Pairing a minibinder with the strands of an acyltransferase

An exposed beta strand poses a problem of both hydrogen bonding and shape. Its backbone amides and carbonyls are content in water, so a binder must offer them well-aligned partners while fitting around the side chains that project above and below. On this acyltransferase from Phocaeicola vulgatus, those side chains mix greasy isoleucines with polar and charged groups.

The target sequence, possibly one domain of the protein: MYKLNSSHNKIVIGDNCNLKCTNTIFIQGDCNTIVIGQNVIFDQNVQLVLSEGTKVEIGDDCIFADGVKIRTSDQHSIFNKGKKINRGRDVIIGKHVWLGASSVIMKGVNIGNGSIVGMCSLVTKNIPSNCVVAGIPSQIVKEDIYWEK

The starting binder, 83 residues long: MNSTLEIGIPVKDGKTYKVLIEIDKNLEVKVDKFSSDSDGIKVDYEYDIEKGLIEFEIKFNQSDDGSEEQENSLTIFLSLIKQ

Modelled complex:
């Protein structure tokens, strides 16, 4: 950043989205980007928290149920042998992804197209396309699935 | 069918924040209100409806010194209205 005391953040929202009530985007710092595709539904109380110059990308036709949370950083540094090990990382949600109520998507996670995250799950690792994951931390519970709105 | 969105931005004294929002041309943004936890936070915005671009500029100037890092914040409340 070459502009001292200046912060720039960007939000892109596609067509035909239904972002119901009390959904919150919290942006800290500079160079954070949120891209929401077309036909995306946030039920209510969805929270996106970005910091450390990261991106949240949400593909078309996703449904986020009540209370879904996405975080791109831990907000505080963790060191191992003198090196920071927990930098912020992007979260990329594919197309046609269903995030169950109260699920949490952690920094660095990529979720493949068509997948489902079960209610109250904690996702800390990438999820392949067309599967169901659930649990804390989440595990694949079913593969080769599809779902319909 | 109206979508709503709350955008929270923590701010620090003496810093300017810009938030650019790009909205599909089939939607119109209505800025419903701002809510802040300090009178020192000032918000302006410009909205180019034809390009679907709205940019908020947020400045915070603390009248009281001495506080190390106080987390003051601004929340922008928006409605997205389908044309």
């Amino acid at each position: 950043m070459y502009k001292l005391n200046s912060s720039h953040n960007k939000i892109v929202i596609g067509d035909n989205c239904n972002l119901k009530c009390t959904n919150t985007i919290f942006i800290q710092g500079d160079c954070n980007t949120i891209v929401i595709g077309q036909n995306v539904i946030f039920d209510q109380n969805v929270q996106l928290v970005l910091s450390e110059g990261t991106k949240v990308e949400i593909g078309d036709d996703c449904i986020f149920a009540d209370g879904v949370k996405i975080r791109t950083s831990d907000q505080h540094s963790i060191f191992n042998k003198g090196k920071k090990i927990n930098r912020g990382r992007d979260v990329i949600i594919g197309k046609h992804v269903w995030l169950g109520a109260s699920s949490v998507i952690m920094k660095g996670v990529n979720i493949g197209n068509g997948s489902i995250v079960g209610m109250c799950s904690l996702v800390t690792k990438n999820i392949p396309s067309n599967c169901v994951v659930a649990g804390i931390p989440s595990q694949i519970v079913k593969e080769d699935i599809y779902w319909e709105k | 069918m109206n979508s709503t969105l709350e955008i929270g931005i923590p701010v620090k004294d003496g810093k300017t924040y810009k938030v650019l929002i790009e909205i599909d041309k089939n939607l119109e943004v209505k800025v419903d209100k701002f809510s802040s936890d300090s009178d020192g936070i000032k918000v302006d915005y410009e909205y180019d409806i034809e390009k679907g671009l709205i940019e908020f500029e947020i400045k915070f100037n603390q009248s009281d010194d001495g506080s190390e890092e106080q987390e003051n914040s601004l929340t922008i409340f928006l409605s997205l209205i389908k044309q």

The binder's first strand pairs with the target from L19 to I27, and its second with the target from N5 to I13. Below, target residues are always labelled as such, and all others belong to the binder. Each round makes several swaps in the template, the best design so far. All structures and outcomes here come from a predictive model, and none has been measured.

Round 1. How does the starting design take L5W, K15R and I23F?

Result: it ranks far worse. In the template, L5 rests against target I25, I23 against target I13, and K15 against target N5 and S6. The variant cannot be placed reliably, perhaps because aromatic rings crowd spaces that suit smaller aliphatic groups.

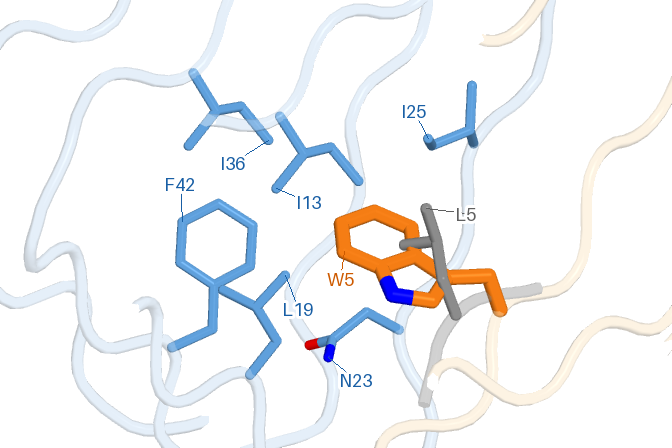
L5W near target I13, L19, N23 and I25, with the old side chain gray, the new one orange and target residues blue. Here and below, any dashes link polar atoms that lie close in one sampled model; the discussion ignores those that don't recur across predictions.

Round 2. What do I7S, K15L and K18N do?

Result: computed binding drops sharply. The model finds no convincing arrangement. Serine gives up the hydrocarbon that I7 sets against target I11, a plausible cost, though the swaps also replace the lysines beside target S6 and H8.

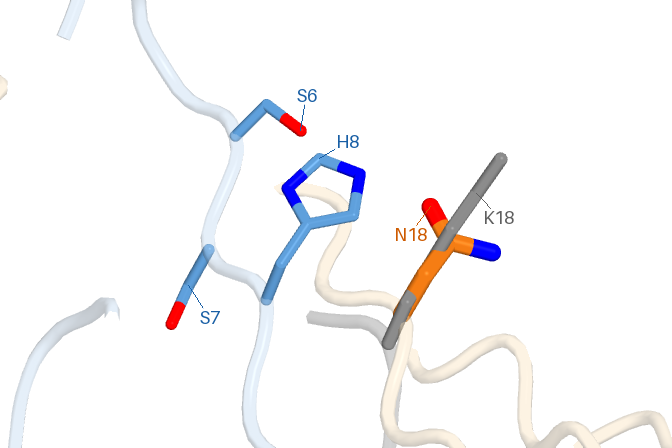
K18N with target S6, S7 and H8, the variant overlaid on the earlier pose.

Round 3. What about P10D, I21V and E22K?

Result: the variant ranks lower. D10 adds a backbone hydrogen bond to target I27 and a hydrogen bond to target Q28, and V21 still meets target I11. But the salt bridge from E22 to target K10 is gone, and putting a positive charge there may outweigh the gains.

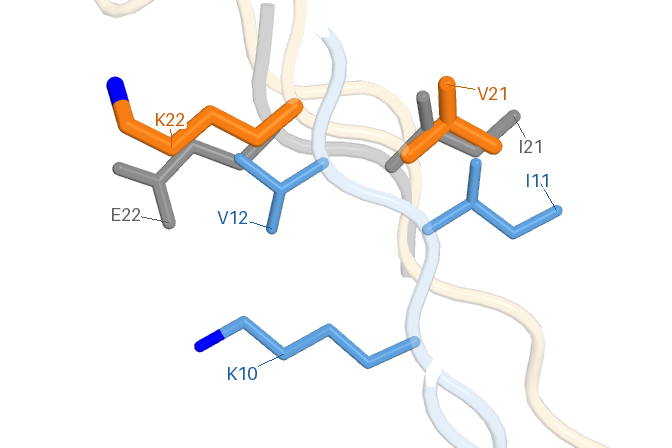
E22K and I21V beside target K10, I11 and V12.

Round 4. How do S3R, T4I and I21L fare?

Result: the design is much less likely to bind, by the model. No dependable pose emerges. The template's S3 hydrogen-bonds to the backbone of target C17 and L19, and T4 to that of target K20. Arginine may be too long for this close approach, but the swaps cannot be judged separately.

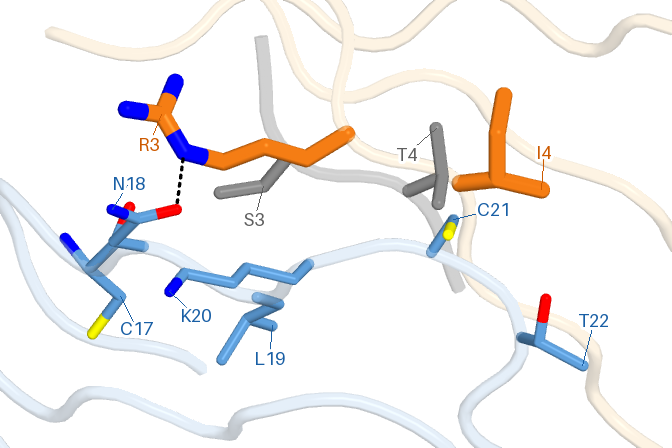
S3R and T4I along target C17 to T22.

Round 5. What follows from I7Q and Y17F?

Result: the pair is predicted to impair binding severely. Y17, which lies against target S7, loses only its hydroxyl, while position 7 turns polar beside target I11. As in round 2, the binder cannot be positioned with confidence, which hints that position 7 needs a hydrophobe.

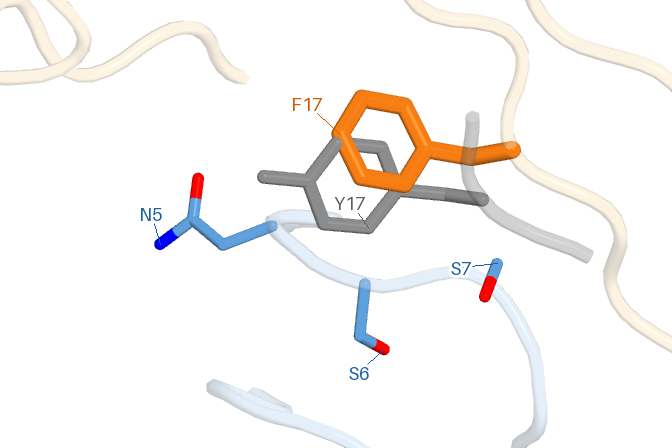
Y17F with target N5, S6 and S7.

Round 6. Where do T4I, E6L and I23V lead?

Result: the design ranks better and becomes the template. I4 keeps its backbone pairing with target L19 and trades the hydrogen bond to target K20 for contact with target C21. L6 retains the pairing with target N23 and I25 and sits against target T24, whose methyl group may suit leucine better than glutamate. V23 only grazes target I13. Evidently T4I, also present in round 4, is acceptable in this company.

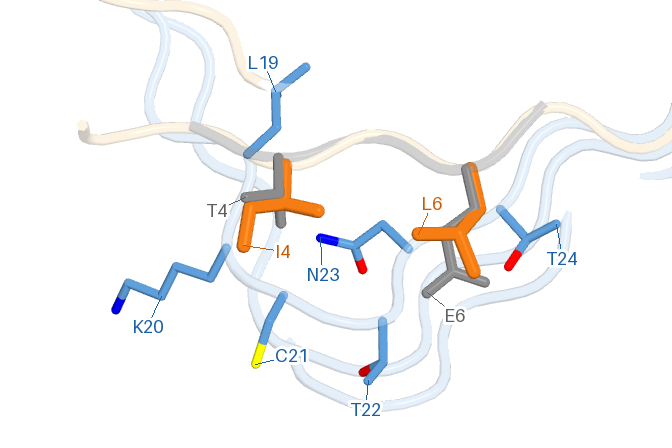
E6L and T4I along target L19 to T24.

Round 7. How does this template respond to L20F, E22D and D24V?

Result: it ranks far lower. F20 reaches target H8 as well as K10, but the shorter D22 makes no salt bridge to target K10. V24 loses the backbone bond to target I13. I4 also moves its pairing from target L19 to C21 and N23. The losses on and just after the second strand may be the main cost.

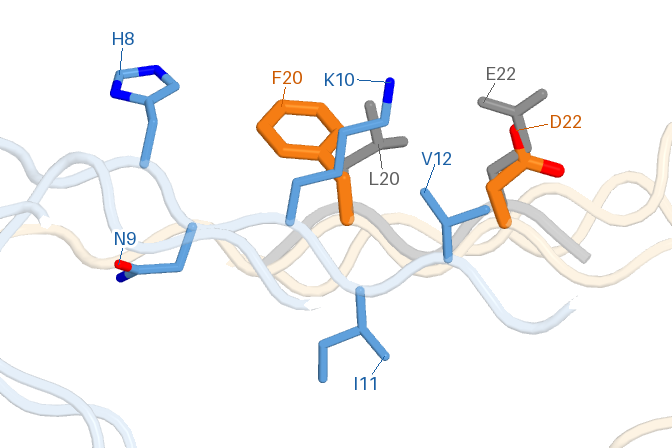
L20F and E22D facing target H8 to V12.

Round 8. What happens with S3F and D24N?

Result: computed binding goes down steeply. The pose slides, with F3 leaving target C17 and L19 for target I25, and L6 pairing with target I27 in place of N23. N24 hardly reaches target I13. The ring may be seeking a greasy partner and pulling the first strand out of register.

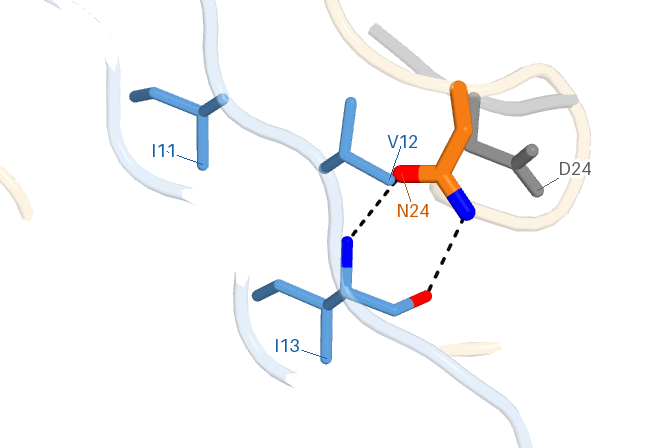
D24N with target I11, V12 and I13, the old binder overlaid on the new pose.

Round 9. And S3W with E22M?

Result: the ranking is much worse. W3 spreads over target L19, N23 and I25, and the first strand slips again, breaking the bond between L6 and target N23. M22 preserves backbone pairing with target I11 and I13 but cannot form a salt bridge. Either change could be responsible.

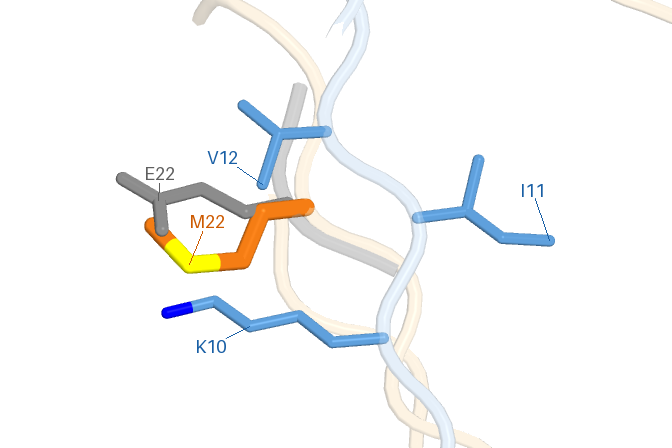
E22M beside target K10, I11 and V12.

Round 10. What comes of T16I, K18P and S73D?

Result: predicted binding falls a long way. The binder adopts a different pose, with I16 brushing target V12 and I13 and the previously uninvolved position 73 pairing with target L19. K18 had paired with target S7 and N9, whereas P18 has no lasting contact. Proline lacks an amide hydrogen, so it probably interrupts that pairing.

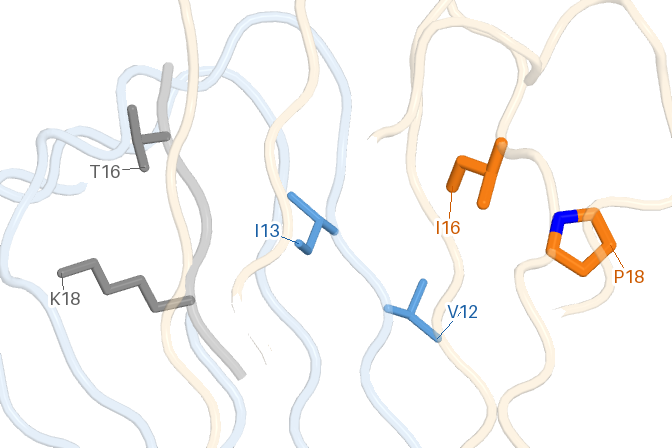
T16I and K18P with target V12 and I13, the old binder overlaid on the new pose.

Round 11. What is the effect of K15Q and E22Y?

Result: the variant ranks well below the template. K15 had lain along target N5 to S7, but Q15 only skims target N5. Y22 touches target K10 and V12 without replacing the salt bridge, and I4 moves as in round 7. Contact with the lysine seems a poor substitute for an opposite charge.

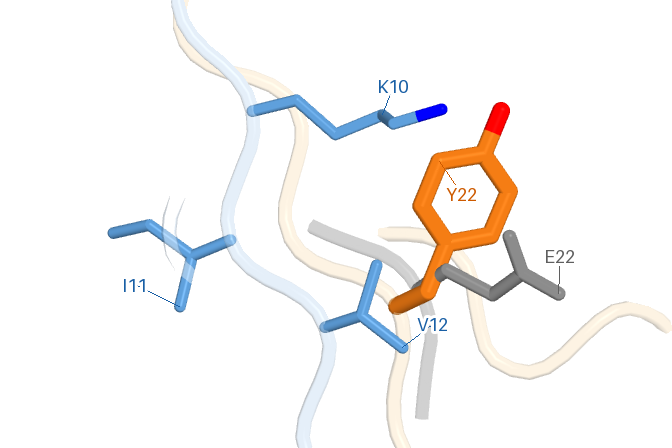
E22Y with target K10, I11 and V12.

Round 12. How do S3W, G14S and D24R work together?

Result: the model finds binding far less likely. W3 leans on target L19 and I25, and the pose shifts once more. S14 loses the backbone bond that glycine made to target N5. R24 removes a negative charge near target D15 but forms no salt bridge with it. Tryptophan at position 3 is again a suspect.

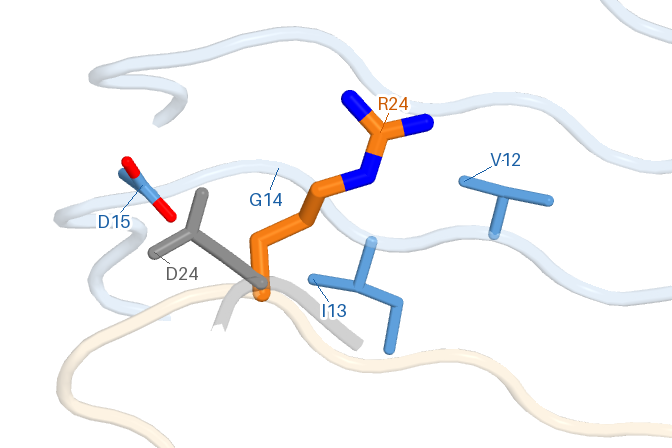
D24R near target V12 to D15.

Round 13. What about S3V and K82L?

Result: these swaps are predicted to impair binding greatly. V3 moves to target I25 and the first strand changes register, while L82 loses the lysine's hydrogen bond to target N16. Valine is modest in size, so the missing hydroxyl at position 3 may matter as well as bulk.

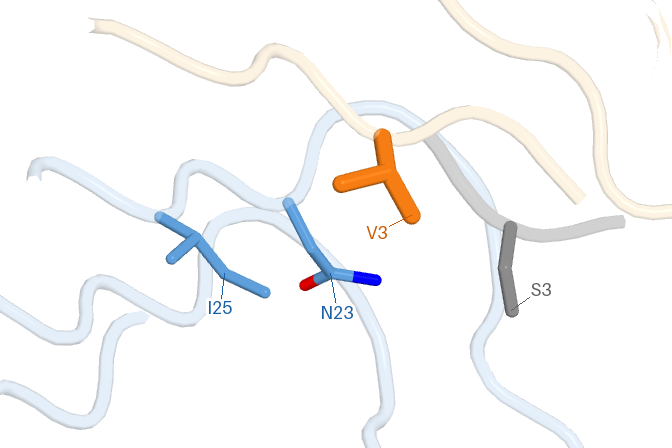
S3V with target N23 and I25, the old binder overlaid on the new pose.

Round 14. What do L27A and E57R change?

Result: the design ranks far worse. L27, in the third strand, only brushed target I13 and G14, and neither A27 nor position 57 has steady target contact. Yet D24 loses touch with target G14, N26 no longer nestles against target D15, and S3 loses its bond to target C17. L27 may support the neighbouring loop, but direct contacts do not explain so large a drop.

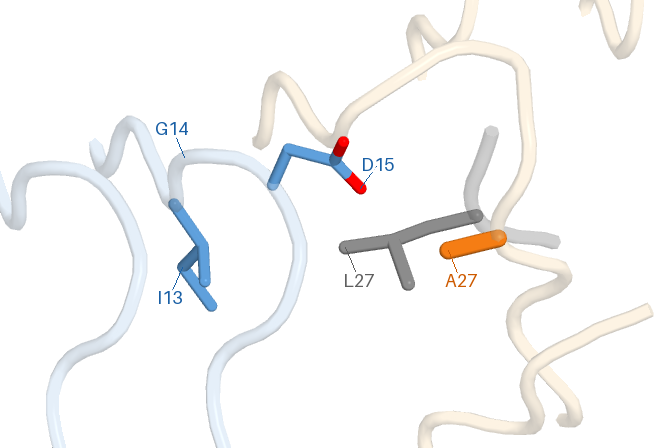
L27A near target I13, G14 and D15.

Round 15. How do the conservative swaps S3T and I7V fare?

Result: computed binding goes down heavily. T3 still hydrogen-bonds to target L19 but no longer to target C17, and V7 scarcely reaches target I11. I4 loses its pairing with target L19, and L6 its contact with target T24. Adding a methyl group here and removing one there appears enough to loosen the strand.

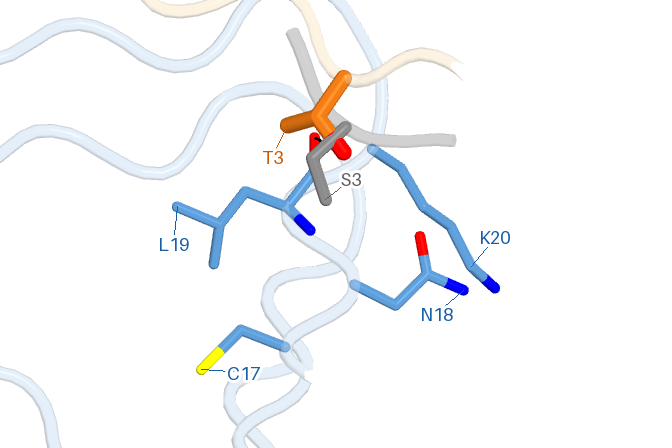
S3T beside target C17 to K20.

Round 16. What follows from L6I, K18A and L20W?

Result: the variant ranks much lower. The binder settles differently, with I6 pairing to target N9 and I11, the former partners of L20. Neither A18 nor W20 keeps a stable contact. Since backbone bonds are not specific to a sequence, side chains probably help decide which strand pairs where.

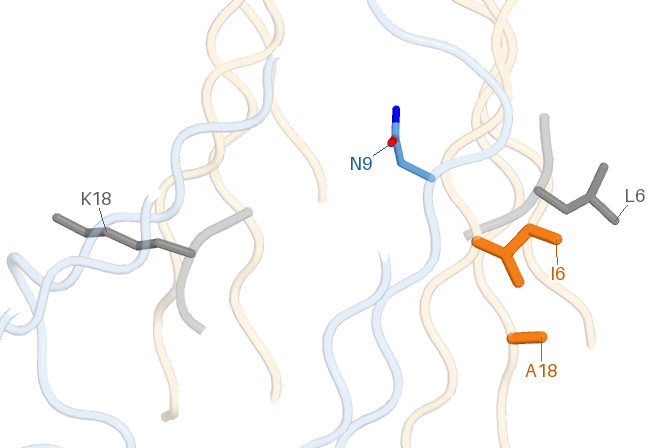
L6I and K18A with target N9, the old binder overlaid on the new pose.

Round 17. What do T16I and D24G do?

Result: binding is more likely, by the model, and this becomes the template. I16 keeps the pairing with target N5 and S7, and isoleucine favors a strand shape. G24 keeps the bond to target I13 while shedding the charge near target D15. Earlier variants removed that charge too and ranked far worse, so glycine's flexibility or their other swaps may make the difference. S3 loses its bond to target C17, and I4 now pairs with target C21 and N23. That move also occurs in rounds 7 and 11, so it cannot alone explain the gain.

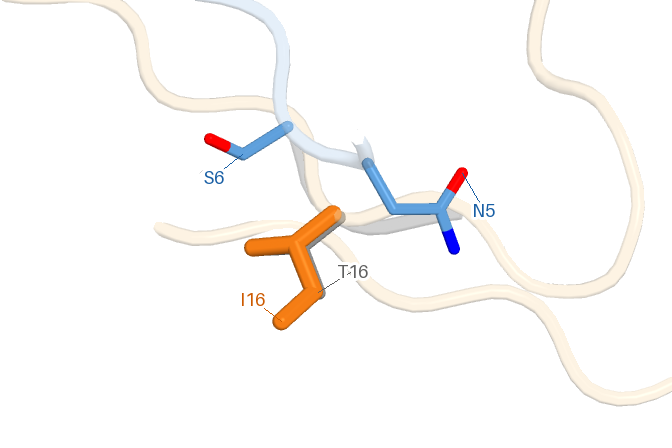
T16I beside target N5 and S6.

Round 18. How does the template take N2E and I9L?

Result: it ranks about the same, and the swaps are not kept. E2 gains a backbone bond to target C21, and L9 sits more firmly against target I27. Both positions had only glancing contact before, and the additions bring no clear predicted benefit.

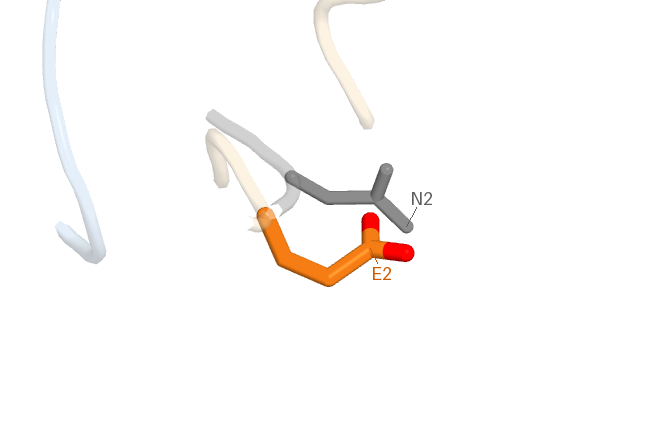
N2E, with no target residue close enough to be drawn.

Round 19. What happens with L6S, Y17L and V23I?

Result: computed binding goes down. S6 keeps its backbone pairing and hydrogen-bonds to target T24, but gives up leucine's snug fit against target T22 and T24. I4 loses its pairing with target C21 and N23. L17 still meets target S7, and I23, like valine, only grazes target I13. With round 6, this suggests that position 6 prefers a nonpolar side chain.

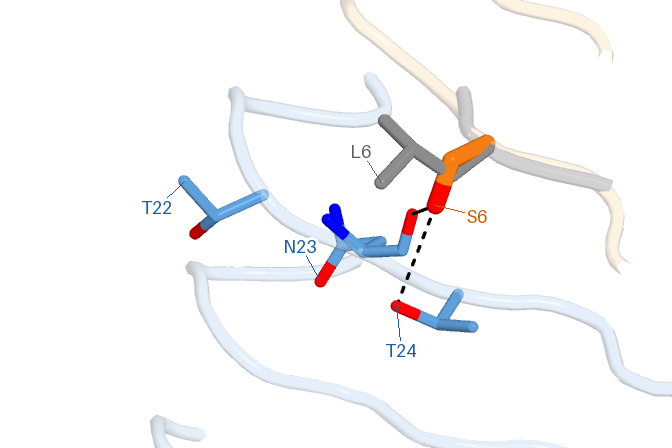
L6S with target T22, N23 and T24.

The best design overall is that of round 17, carrying T4I, E6L, T16I, I23V and D24G. It ranks far better than the start, and its interface is predicted with confidence.

Its sequence: MNSILLIGIPVKDGKIYKVLIEVGKNLEVKVDKFSSDSDGIKVDYEYDIEKGLIEFEIKFNQSDDGSEEQENSLTIFLSLIKQ

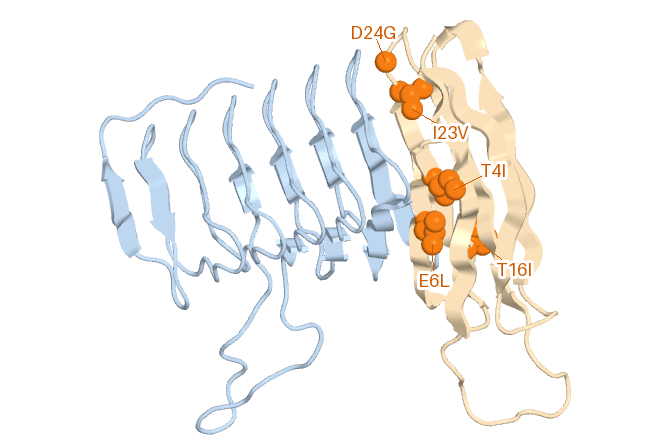
The final complex, with the target pale blue, the binder pale orange and side chains that differ from the start as orange spheres.

The predictions favor a binder that holds both strands in register. Positions 4, 6 and 8 pair with the target backbone from C21 to I27, and positions 16, 18, 20, 22 and 24 with the stretch from target N5 to I13. Favored side chains are aliphatic at 4 and 6, over target T22 and T24, and at 5, 7 and 21, against target I25 and I11. Isoleucine at 16, valine at 23 and glycine at 24 complete the picture, although no swap was tested alone.

The predictions also favor keeping serine at 3 and glutamate at 22. Every variant that replaces either ranks lower, though the salt bridge to target K10 is not evident in the final model. They disfavor bulk at 3, polar groups at 7 and proline at 18, and they give little reward for extra contacts that come at the expense of the strand pairing.